Engineer: The target is the GAE domain of AP-1 complex subunit gamma-1 from Mycosarcoma maydis: TVAKSHTVYTKHGLTITLTPTTNPARPEIVHITARFTSATSAISNINFQAAVPKTHKLQMQAISNSTVHPDSTETQPLRVMVPPGAAVRLRLRIAFQVDGHSVQDQTDWAQPS

The starting antibody Fv, with its heavy (H:) and light (L:) chains each numbered sequentially, is: VH: EVQLVQSGAEVKKPGESLKISCKGSGYDSDFSYIGWVRQMPGKGLEWMGMIDFFFGDIYYSEKFKVQVTISADKSISTAYLQWSSLKASDTAMYYCAREDIFKGAFGDYWGQGTLVTVSS VL: DIVMTQTPLSLSVTPGQPASISCRSSQSLHGEFGNAFLHWYLQKPGQSPQLLIYEVKKRDSGVPDRFSGSGSGTDFTLKISRVEAEDVGVYYCMQGHNPRYTFGQGTKVEIK

Predicted starting complex, target first:
Amino acid sequence: TVAKSHTVYTKHGLTITLTPTTNPARPEIVHITARFTSATSAISNINFQAAVPKTHKLQMQAISNSTVHPDSTETQPLRVMVPPGAAVRLRLRIAFQVDGHSVQDQTDWAQPS
Amino acid sequence: EVQLVQSGAEVKKPGESLKISCKGSGYDSDFSYIGWVRQMPGKGLEWMGMIDFFFGDIYYSEKFKVQVTISADKSISTAYLQWSSLKASDTAMYYCAREDIFKGAFGDYWGQGTLVTVSS
Amino acid sequence: DIVMTQTPLSLSVTPGQPASISCRSSQSLHGEFGNAFLHWYLQKPGQSPQLLIYEVKKRDSGVPDRFSGSGSGTDFTLKISRVEAEDVGVYYCMQGHNPRYTFGQGTKVEIK
């Protein structure tokens, strides 16, 4: 099946999308690729945090580069173990610097059924 | 700064109901769990349960699941621990403690404790 | 429920000497992704508990570097490299591996 991307953040020139995928051998584990792009200015010191409900488990890998330039994409892999019948639910916090100032924002995402 | 302020000490009789509170400040309660910990006189710590202020999920210790009710009022960042019928064995110090959902470590901040005494 | 067993239950230490506390769990505390959610707390006399170490070895903010944690699987250790008077109290381990958290029975540390 074709993996669907979901935009979870678009502000201050930064766009973050999440692309969840599963391996049939381990359907309880959802792999999520977070992708970071910038519209016009370099965005630096990116710190992307996620949390899941206590019935879920989460592992995050390091972002590929904490600075994203307008002509590039950076990624950060996540894995979520979900209990039977449950979908991924994420609470998200994002911090970064752009055009000389710091931004901290929050959002959430629930995987569509 | 993060603070958890608990309601004052209680002296009760067996069979009475009780609801004690834990009010948080200095942080966004939507990103926290508040849990309750019992310490009987001269004894160790017992985790009772916790509540997620955003999703509303409540997790109980199996021991306490039917003995107490944990709840919250998000509008005032306050968690509650409630008994419908107190027993003398409920005499203890009760602490609330926070867990930040991103850090994931229970008890990075604690309330001052609420002493509950149940005697006939 | 996961049972947490501490040894020793009481420890008397000469000031400036090291101390070591063991915590054993009834099952592995490693999740599918390898993390172990084992935490250590100190309750000083007359005070609320305070977090010292989380996730086996991470020191909480403001905790002196004389405190260190180690271990894996079912066996975990808290070490104090040089015990000071302010370190007196009861130390607890706790597992956060599943949402039915459990504490160890506690280790009372005193200065002799």

All structures and binding outcomes here are computed predictions, not measurements.

What does the first trial, H:phenylalanine 31 to glutamate, do?

Analyst: Predicted binding is unchanged. In CDR-H1, the phenylalanine rests against the target's Arg91 and Gln106. Glutamate trades those contacts for a salt bridge to Arg93, while H:Asp30 loses its backbone hydrogen bond to Arg91. Gains and losses may cancel, and the starting design remains the current lead.

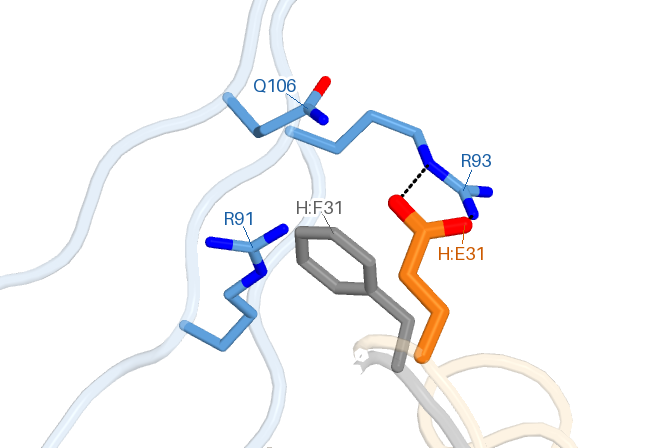
H:phenylalanine 31 to glutamate, with the old side chain gray, the new one orange, and target Arg91, Arg93 and Gln106 blue. Throughout, dashed lines are the polar contacts of just the one model drawn; the text goes by what most predictions agree on, which may be fewer bonds.

Engineer: What about L:phenylalanine 33 to leucine, in CDR-L1?

Analyst: It is predicted to be tolerated, without a gain, so it is not kept. The ring touches target Ile29, Lys57 through Gln59, and Arg79 through Met81. Leucine retains the backbone hydrogen bond to Gln59 but no longer reaches Ile29, Val80 or Met81. A new hydrogen bond from L:Asn35 to the target's Leu58 backbone may compensate.

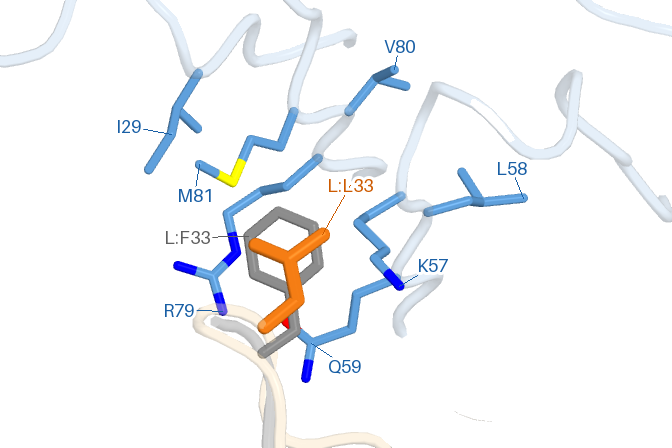
L:phenylalanine 33 to leucine, with target residues including Ile29, Gln59 and Met81.

Engineer: And H:methionine 50 to glutamine?

Analyst: It comes out level in the prediction. This CDR-H2 methionine lies against target Lys54, which glutamine only grazes. L:Pro99 also loses contact with that lysine, while H:Asp100 gains a salt bridge to target Arg93. The methionine contact seems dispensable, but the current lead stays.

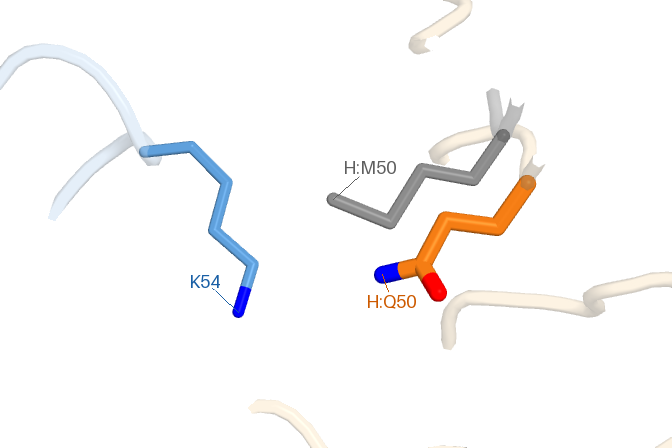
H:methionine 50 to glutamine, beside target Lys54.

Engineer: How does H:phenylalanine 31 to aspartate fare?

Analyst: It performs about the same in silico and is set aside. Aspartate replaces the ring's contacts with salt bridges to target Arg91 and Arg93, and H:Asp28 also pairs with Arg91. As with glutamate, the H:Asp30 backbone hydrogen bond disappears. Exposed charges already interact well with water, which may be why pairing them earns so little.

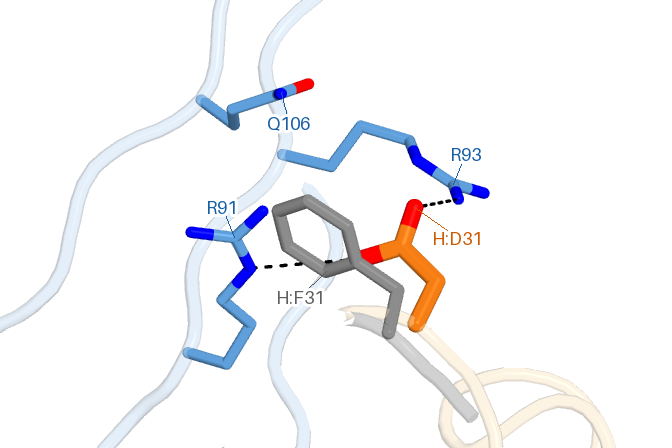
H:phenylalanine 31 to aspartate, with target Arg91, Arg93 and Gln106.

Engineer: What happens with H:tyrosine 33 to serine, also in CDR-H1?

Analyst: Predicted binding is unchanged, so tyrosine stays. Its ring leans on target Lys54, which the short serine scarcely reaches. Meanwhile H:Asp30 swaps its backbone hydrogen bond to target Arg91 for a salt bridge. The ring does not appear essential.

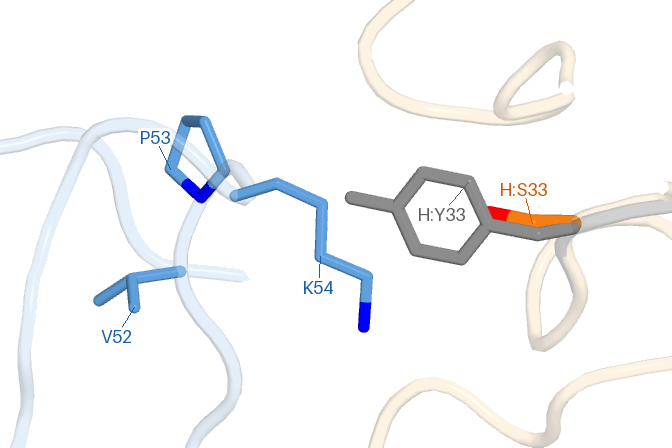
H:tyrosine 33 to serine, near target Val52, Pro53 and Lys54.

Engineer: And L:phenylalanine 33 to glutamate?

Analyst: It is predicted to be severely damaging and is dropped. No reliable bound arrangement emerges, so there are no new contacts to describe. The ring's surroundings include target Ile29, Leu58, Val80 and Met81. Plausibly, this patch accepts hydrophobic leucine but penalizes a buried charge, even with Lys57 and Arg79 nearby.

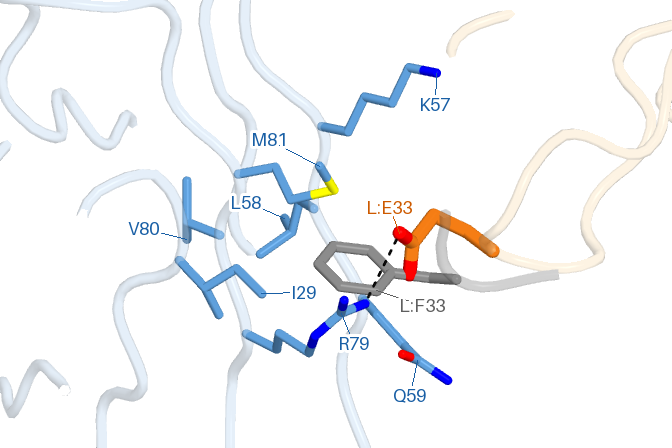
L:phenylalanine 33 to glutamate, with target residues including Ile29, Leu58, Val80 and Met81.

Engineer: What does H:tyrosine 33 to asparagine do?

Analyst: It is expected neither to help nor to hurt. Like serine, asparagine gives up most of the contact with target Lys54. Elsewhere, H:Asp57 gains a salt bridge to target Arg89, while H:Phe102 loses touch with Leu92. The starting design is still the current lead.

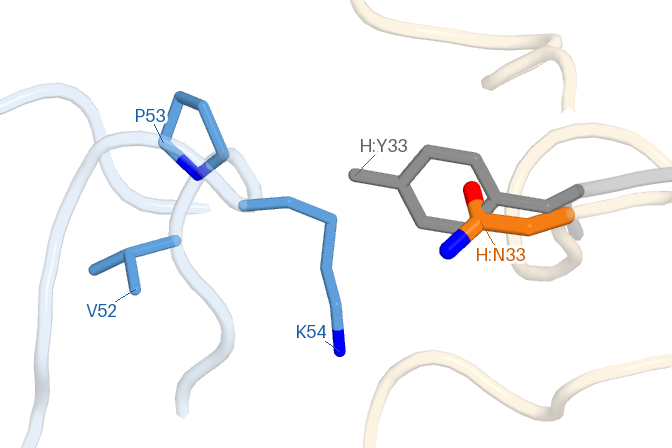
H:tyrosine 33 to asparagine, near target Val52, Pro53 and Lys54.

Engineer: How about H:glycine 104 to arginine, in CDR-H3?

Analyst: It comes out ahead in the prediction and becomes the current lead. Glycine has no consistent target contact, whereas arginine sits near target Lys54, where like charges would ordinarily repel. L:Glu32 does gain a backbone hydrogen bond to target Arg79, so the benefit could be indirect, but the contacts do not clearly explain it.

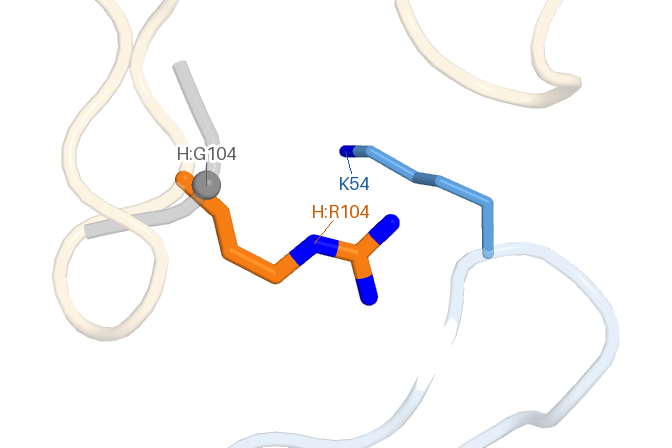
H:glycine 104 to arginine, beside target Lys54.

Engineer: What about H:aspartate 100 to tryptophan, in the same loop?

Analyst: It underperforms in silico and is not kept. Both side chains merely brush target Arg93, so the larger ring adds little. H:Arg104 and L:Asn35 gain hydrogen bonds, but L:Glu32 loses its bond to target Arg79 and approaches the similarly charged Glu28. Those shifts, or removing an acid near a basic surface, may account for the decline.

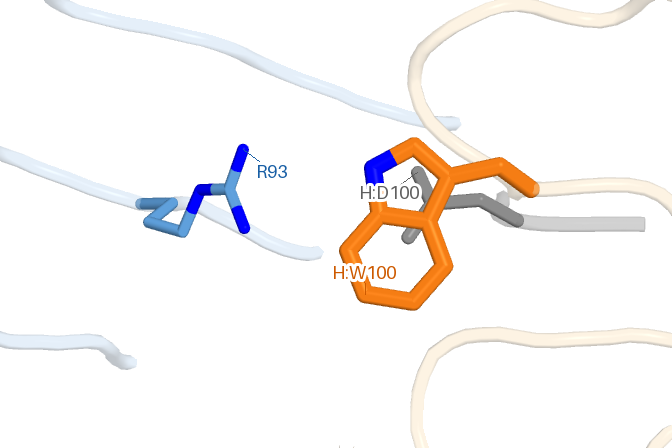
H:aspartate 100 to tryptophan, beside target Arg93.

Engineer: How does H:tyrosine 33 to asparagine fare with H:Arg104 present?

Analyst: It is again predicted to be tolerated, with no advantage. The tyrosine's contact with target Lys54 largely vanishes, and H:Phe55 picks up contact with target Val52. The current lead keeps its tyrosine.

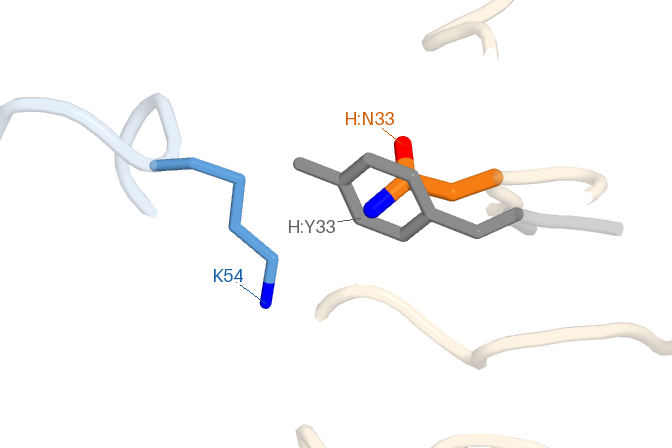
H:tyrosine 33 to asparagine, beside target Lys54.

Engineer: And L:phenylalanine 33 to leucine on this background?

Analyst: Predicted binding is reduced, so phenylalanine stays. Leucine again falls short of target Ile29, Val80 and Met81. This time L:Glu32 also loses the backbone hydrogen bond to Arg79, which the starting design lacks, and H:Phe55 parts from target Arg89. These extra losses may explain why a previously tolerated mutation now has a cost.

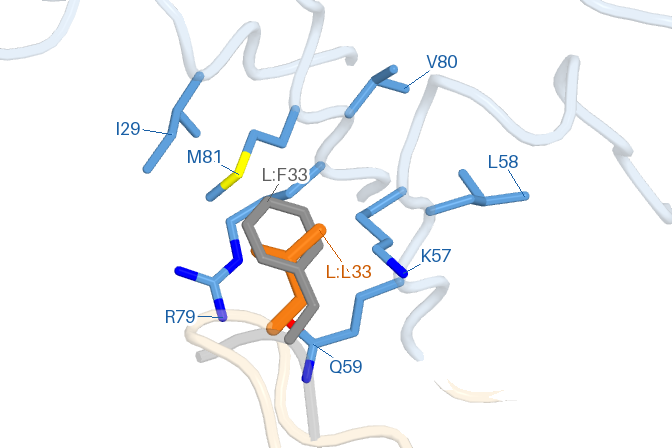
L:phenylalanine 33 to leucine, with target residues including Ile29, Arg79, Val80 and Met81.

Engineer: What does H:phenylalanine 31 to asparagine do?

Analyst: Predicted binding is improved, and the mutation joins H:Arg104 in the current lead. Where the ring simply rests against target Arg91 and Gln106, asparagine hydrogen bonds to both. An amide can donate and accept hydrogen bonds, which likely suits this polar spot. Unlike the acids, it also preserves the H:Asp30 backbone bond, although those trials use a different background.

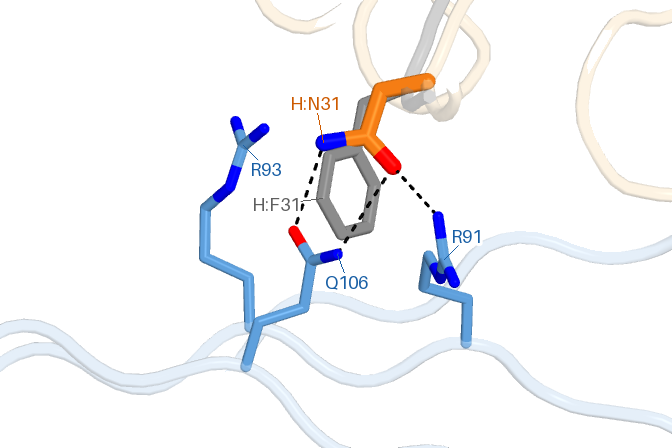
H:phenylalanine 31 to asparagine, with target Arg91, Arg93 and Gln106.

Engineer: And H:aspartate 28 to asparagine, nearby in CDR-H1?

Analyst: It ties with the current lead in silico and is left out. Either residue makes only glancing contact with target Gln106, so the charge seems to matter little. Elsewhere, H:Phe102 gains contact with target Leu92, and L:Phe33 loses its backbone bond to Gln59.

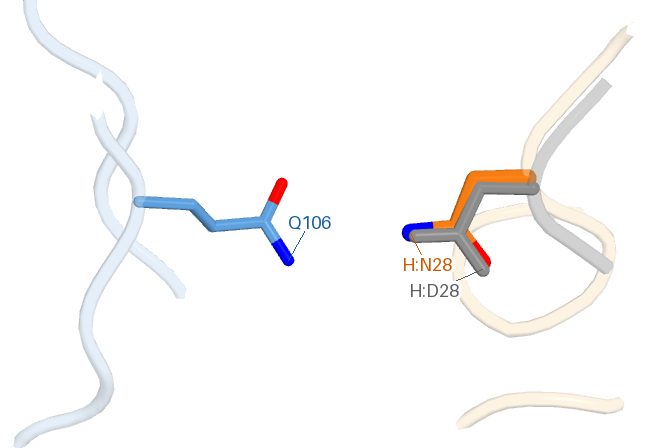
H:aspartate 28 to asparagine, beside target Gln106.

Engineer: What happens with H:phenylalanine 54 to arginine, in CDR-H2?

Analyst: It is expected to help slightly and is carried forward. Phenylalanine lies against target Arg91 and Asp108. Arginine still lies along Arg91 and forms a salt bridge with Asp108. The gain may be limited by repulsion between the arginines, and by H:Phe55 losing contact with target Val52, Pro53 and Arg89.

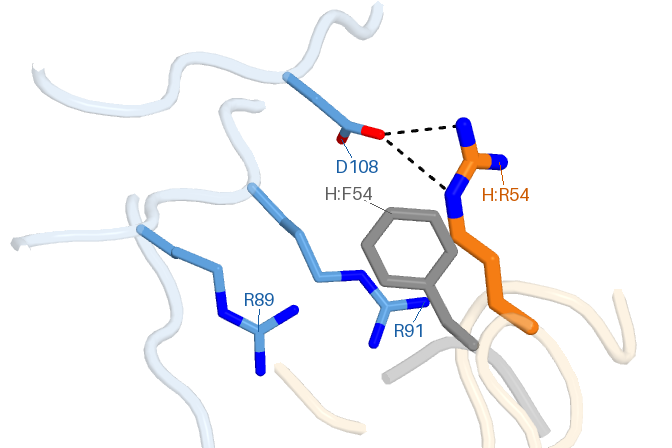
H:phenylalanine 54 to arginine, with target Arg89, Arg91 and Asp108.

Engineer: How does H:tyrosine 33 to serine do in the current lead?

Analyst: Predicted binding is unchanged once more, and serine is not adopted. Here it replaces the ring's contact with a hydrogen bond to target Lys54, and H:Asp52 forms a salt bridge to that lysine. Possibly offsetting this, H:Asp30 loses its backbone bond to target Arg91, and H:Phe102 loses Leu92 and Gln106.

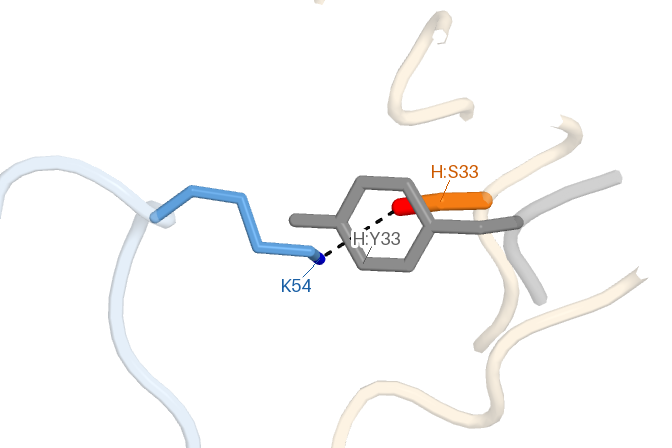
H:tyrosine 33 to serine, beside target Lys54.

Engineer: What about L:histidine 97 to tyrosine, in CDR-L3?

Analyst: It comes out even in the prediction, so histidine stays. In the current lead, histidine hardly meets target Lys57, while tyrosine makes a backbone hydrogen bond to it. Histidine makes that bond in the starting design too, suggesting tyrosine offers nothing distinctive. H:Arg54 and L:Pro99 also lose packing against target Arg91 and Lys54, respectively.

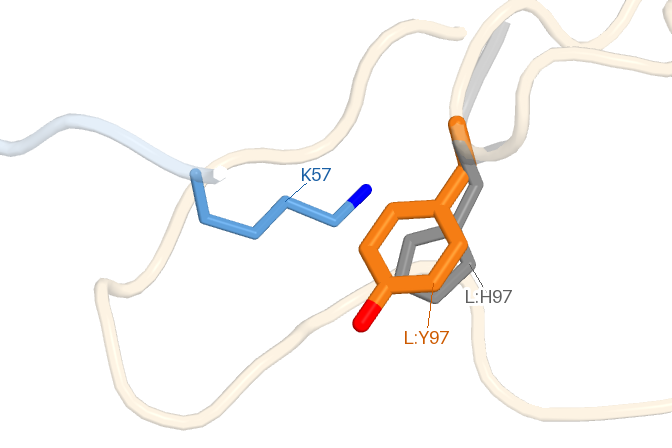
L:histidine 97 to tyrosine, beside target Lys57.

Engineer: And H:phenylalanine 102 to valine, in CDR-H3?

Analyst: It falls far behind in the prediction and is discarded. The ring spreads across the target's strands, touching Gln49 through Ala51, Arg91 through Arg93, and Gln106. Valine reaches only Gln49 and Arg93. It is hydrophobic but apparently too small to cover this surface, and a new salt bridge from H:Asp100 to Arg93 does not rescue it.

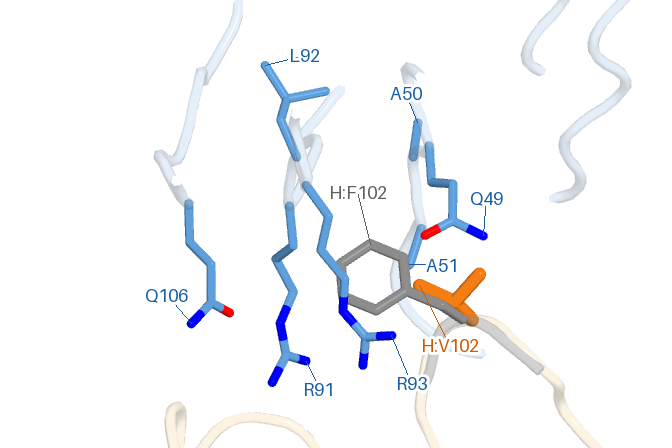
H:phenylalanine 102 to valine, with target residues including Gln49, Ala51, Arg91 and Arg93.

Engineer: What does H:aspartate 52 to glutamate do?

Analyst: It is predicted to be slightly advantageous and enters the current lead. Either acid at this CDR-H2 position forms a salt bridge with target Arg91, though glutamate's extra length may allow better geometry. H:Arg104 also no longer sits close to target Lys54, which could ease repulsion.

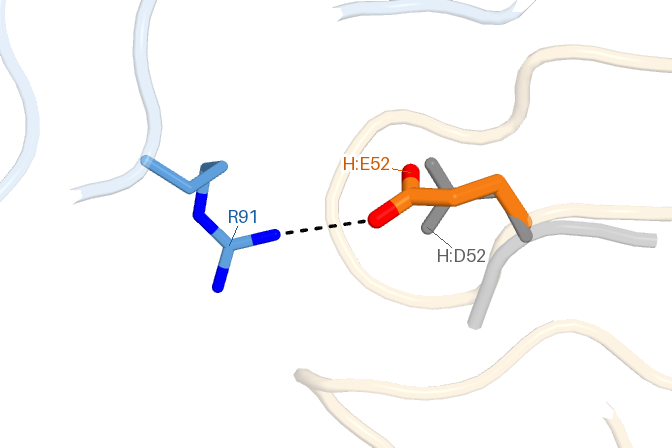
H:aspartate 52 to glutamate, beside target Arg91.

Engineer: Which design is best overall?

Analyst: The one combining H:glycine 104 to arginine, H:phenylalanine 31 to asparagine, H:phenylalanine 54 to arginine and H:aspartate 52 to glutamate. It far outperforms the starting design in silico, and its interface is modelled with confidence.

Its sequence is: VH: EVQLVQSGAEVKKPGESLKISCKGSGYDSDNSYIGWVRQMPGKGLEWMGMIEFRFGDIYYSEKFKVQVTISADKSISTAYLQWSSLKASDTAMYYCAREDIFKRAFGDYWGQGTLVTVSS VL: DIVMTQTPLSLSVTPGQPASISCRSSQSLHGEFGNAFLHWYLQKPGQSPQLLIYEVKKRDSGVPDRFSGSGSGTDFTLKISRVEAEDVGVYYCMQGHNPRYTFGQGTKVEIK

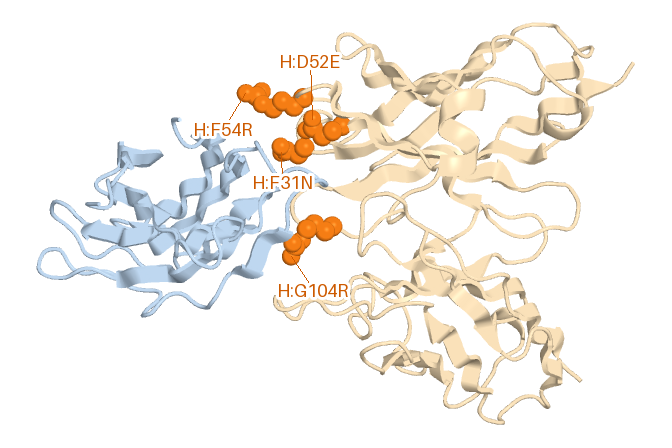
The final complex, with the target pale blue, the binder pale orange, and side chains that differ from the start as orange spheres.

Engineer: What does this target want from a binder?

Analyst: The predictions favor aromatic anchors: H:Phe102 across the target strands around Ala51 and Arg91, and L:Phe33 in the patch around Ile29, Leu58 and Met81.

Near target Arg91, they favor well-placed polar side chains. These are an amide at H:31 reaching Arg91 and Gln106 and, more modestly, glutamate at H:52 for Arg91 and arginine at H:54 for Asp108. Arginine is also favored over glycine at H:104, for unclear reasons.

Target Lys54 is held by a salt bridge from H:Glu99 and hydrogen bonds from H:Tyr59 and L:Tyr101, though no trial tests them. Beside it, H:33 tolerates serine or asparagine, and H:50 tolerates glutamine.

Extra salt bridges alone do not guarantee better predicted binding, as the acids at H:31 show. The predictions argue against tryptophan at H:100 and, depending on background, leucine at L:33. Above all, they argue against putting an acid at L:33 or shrinking H:Phe102 to valine.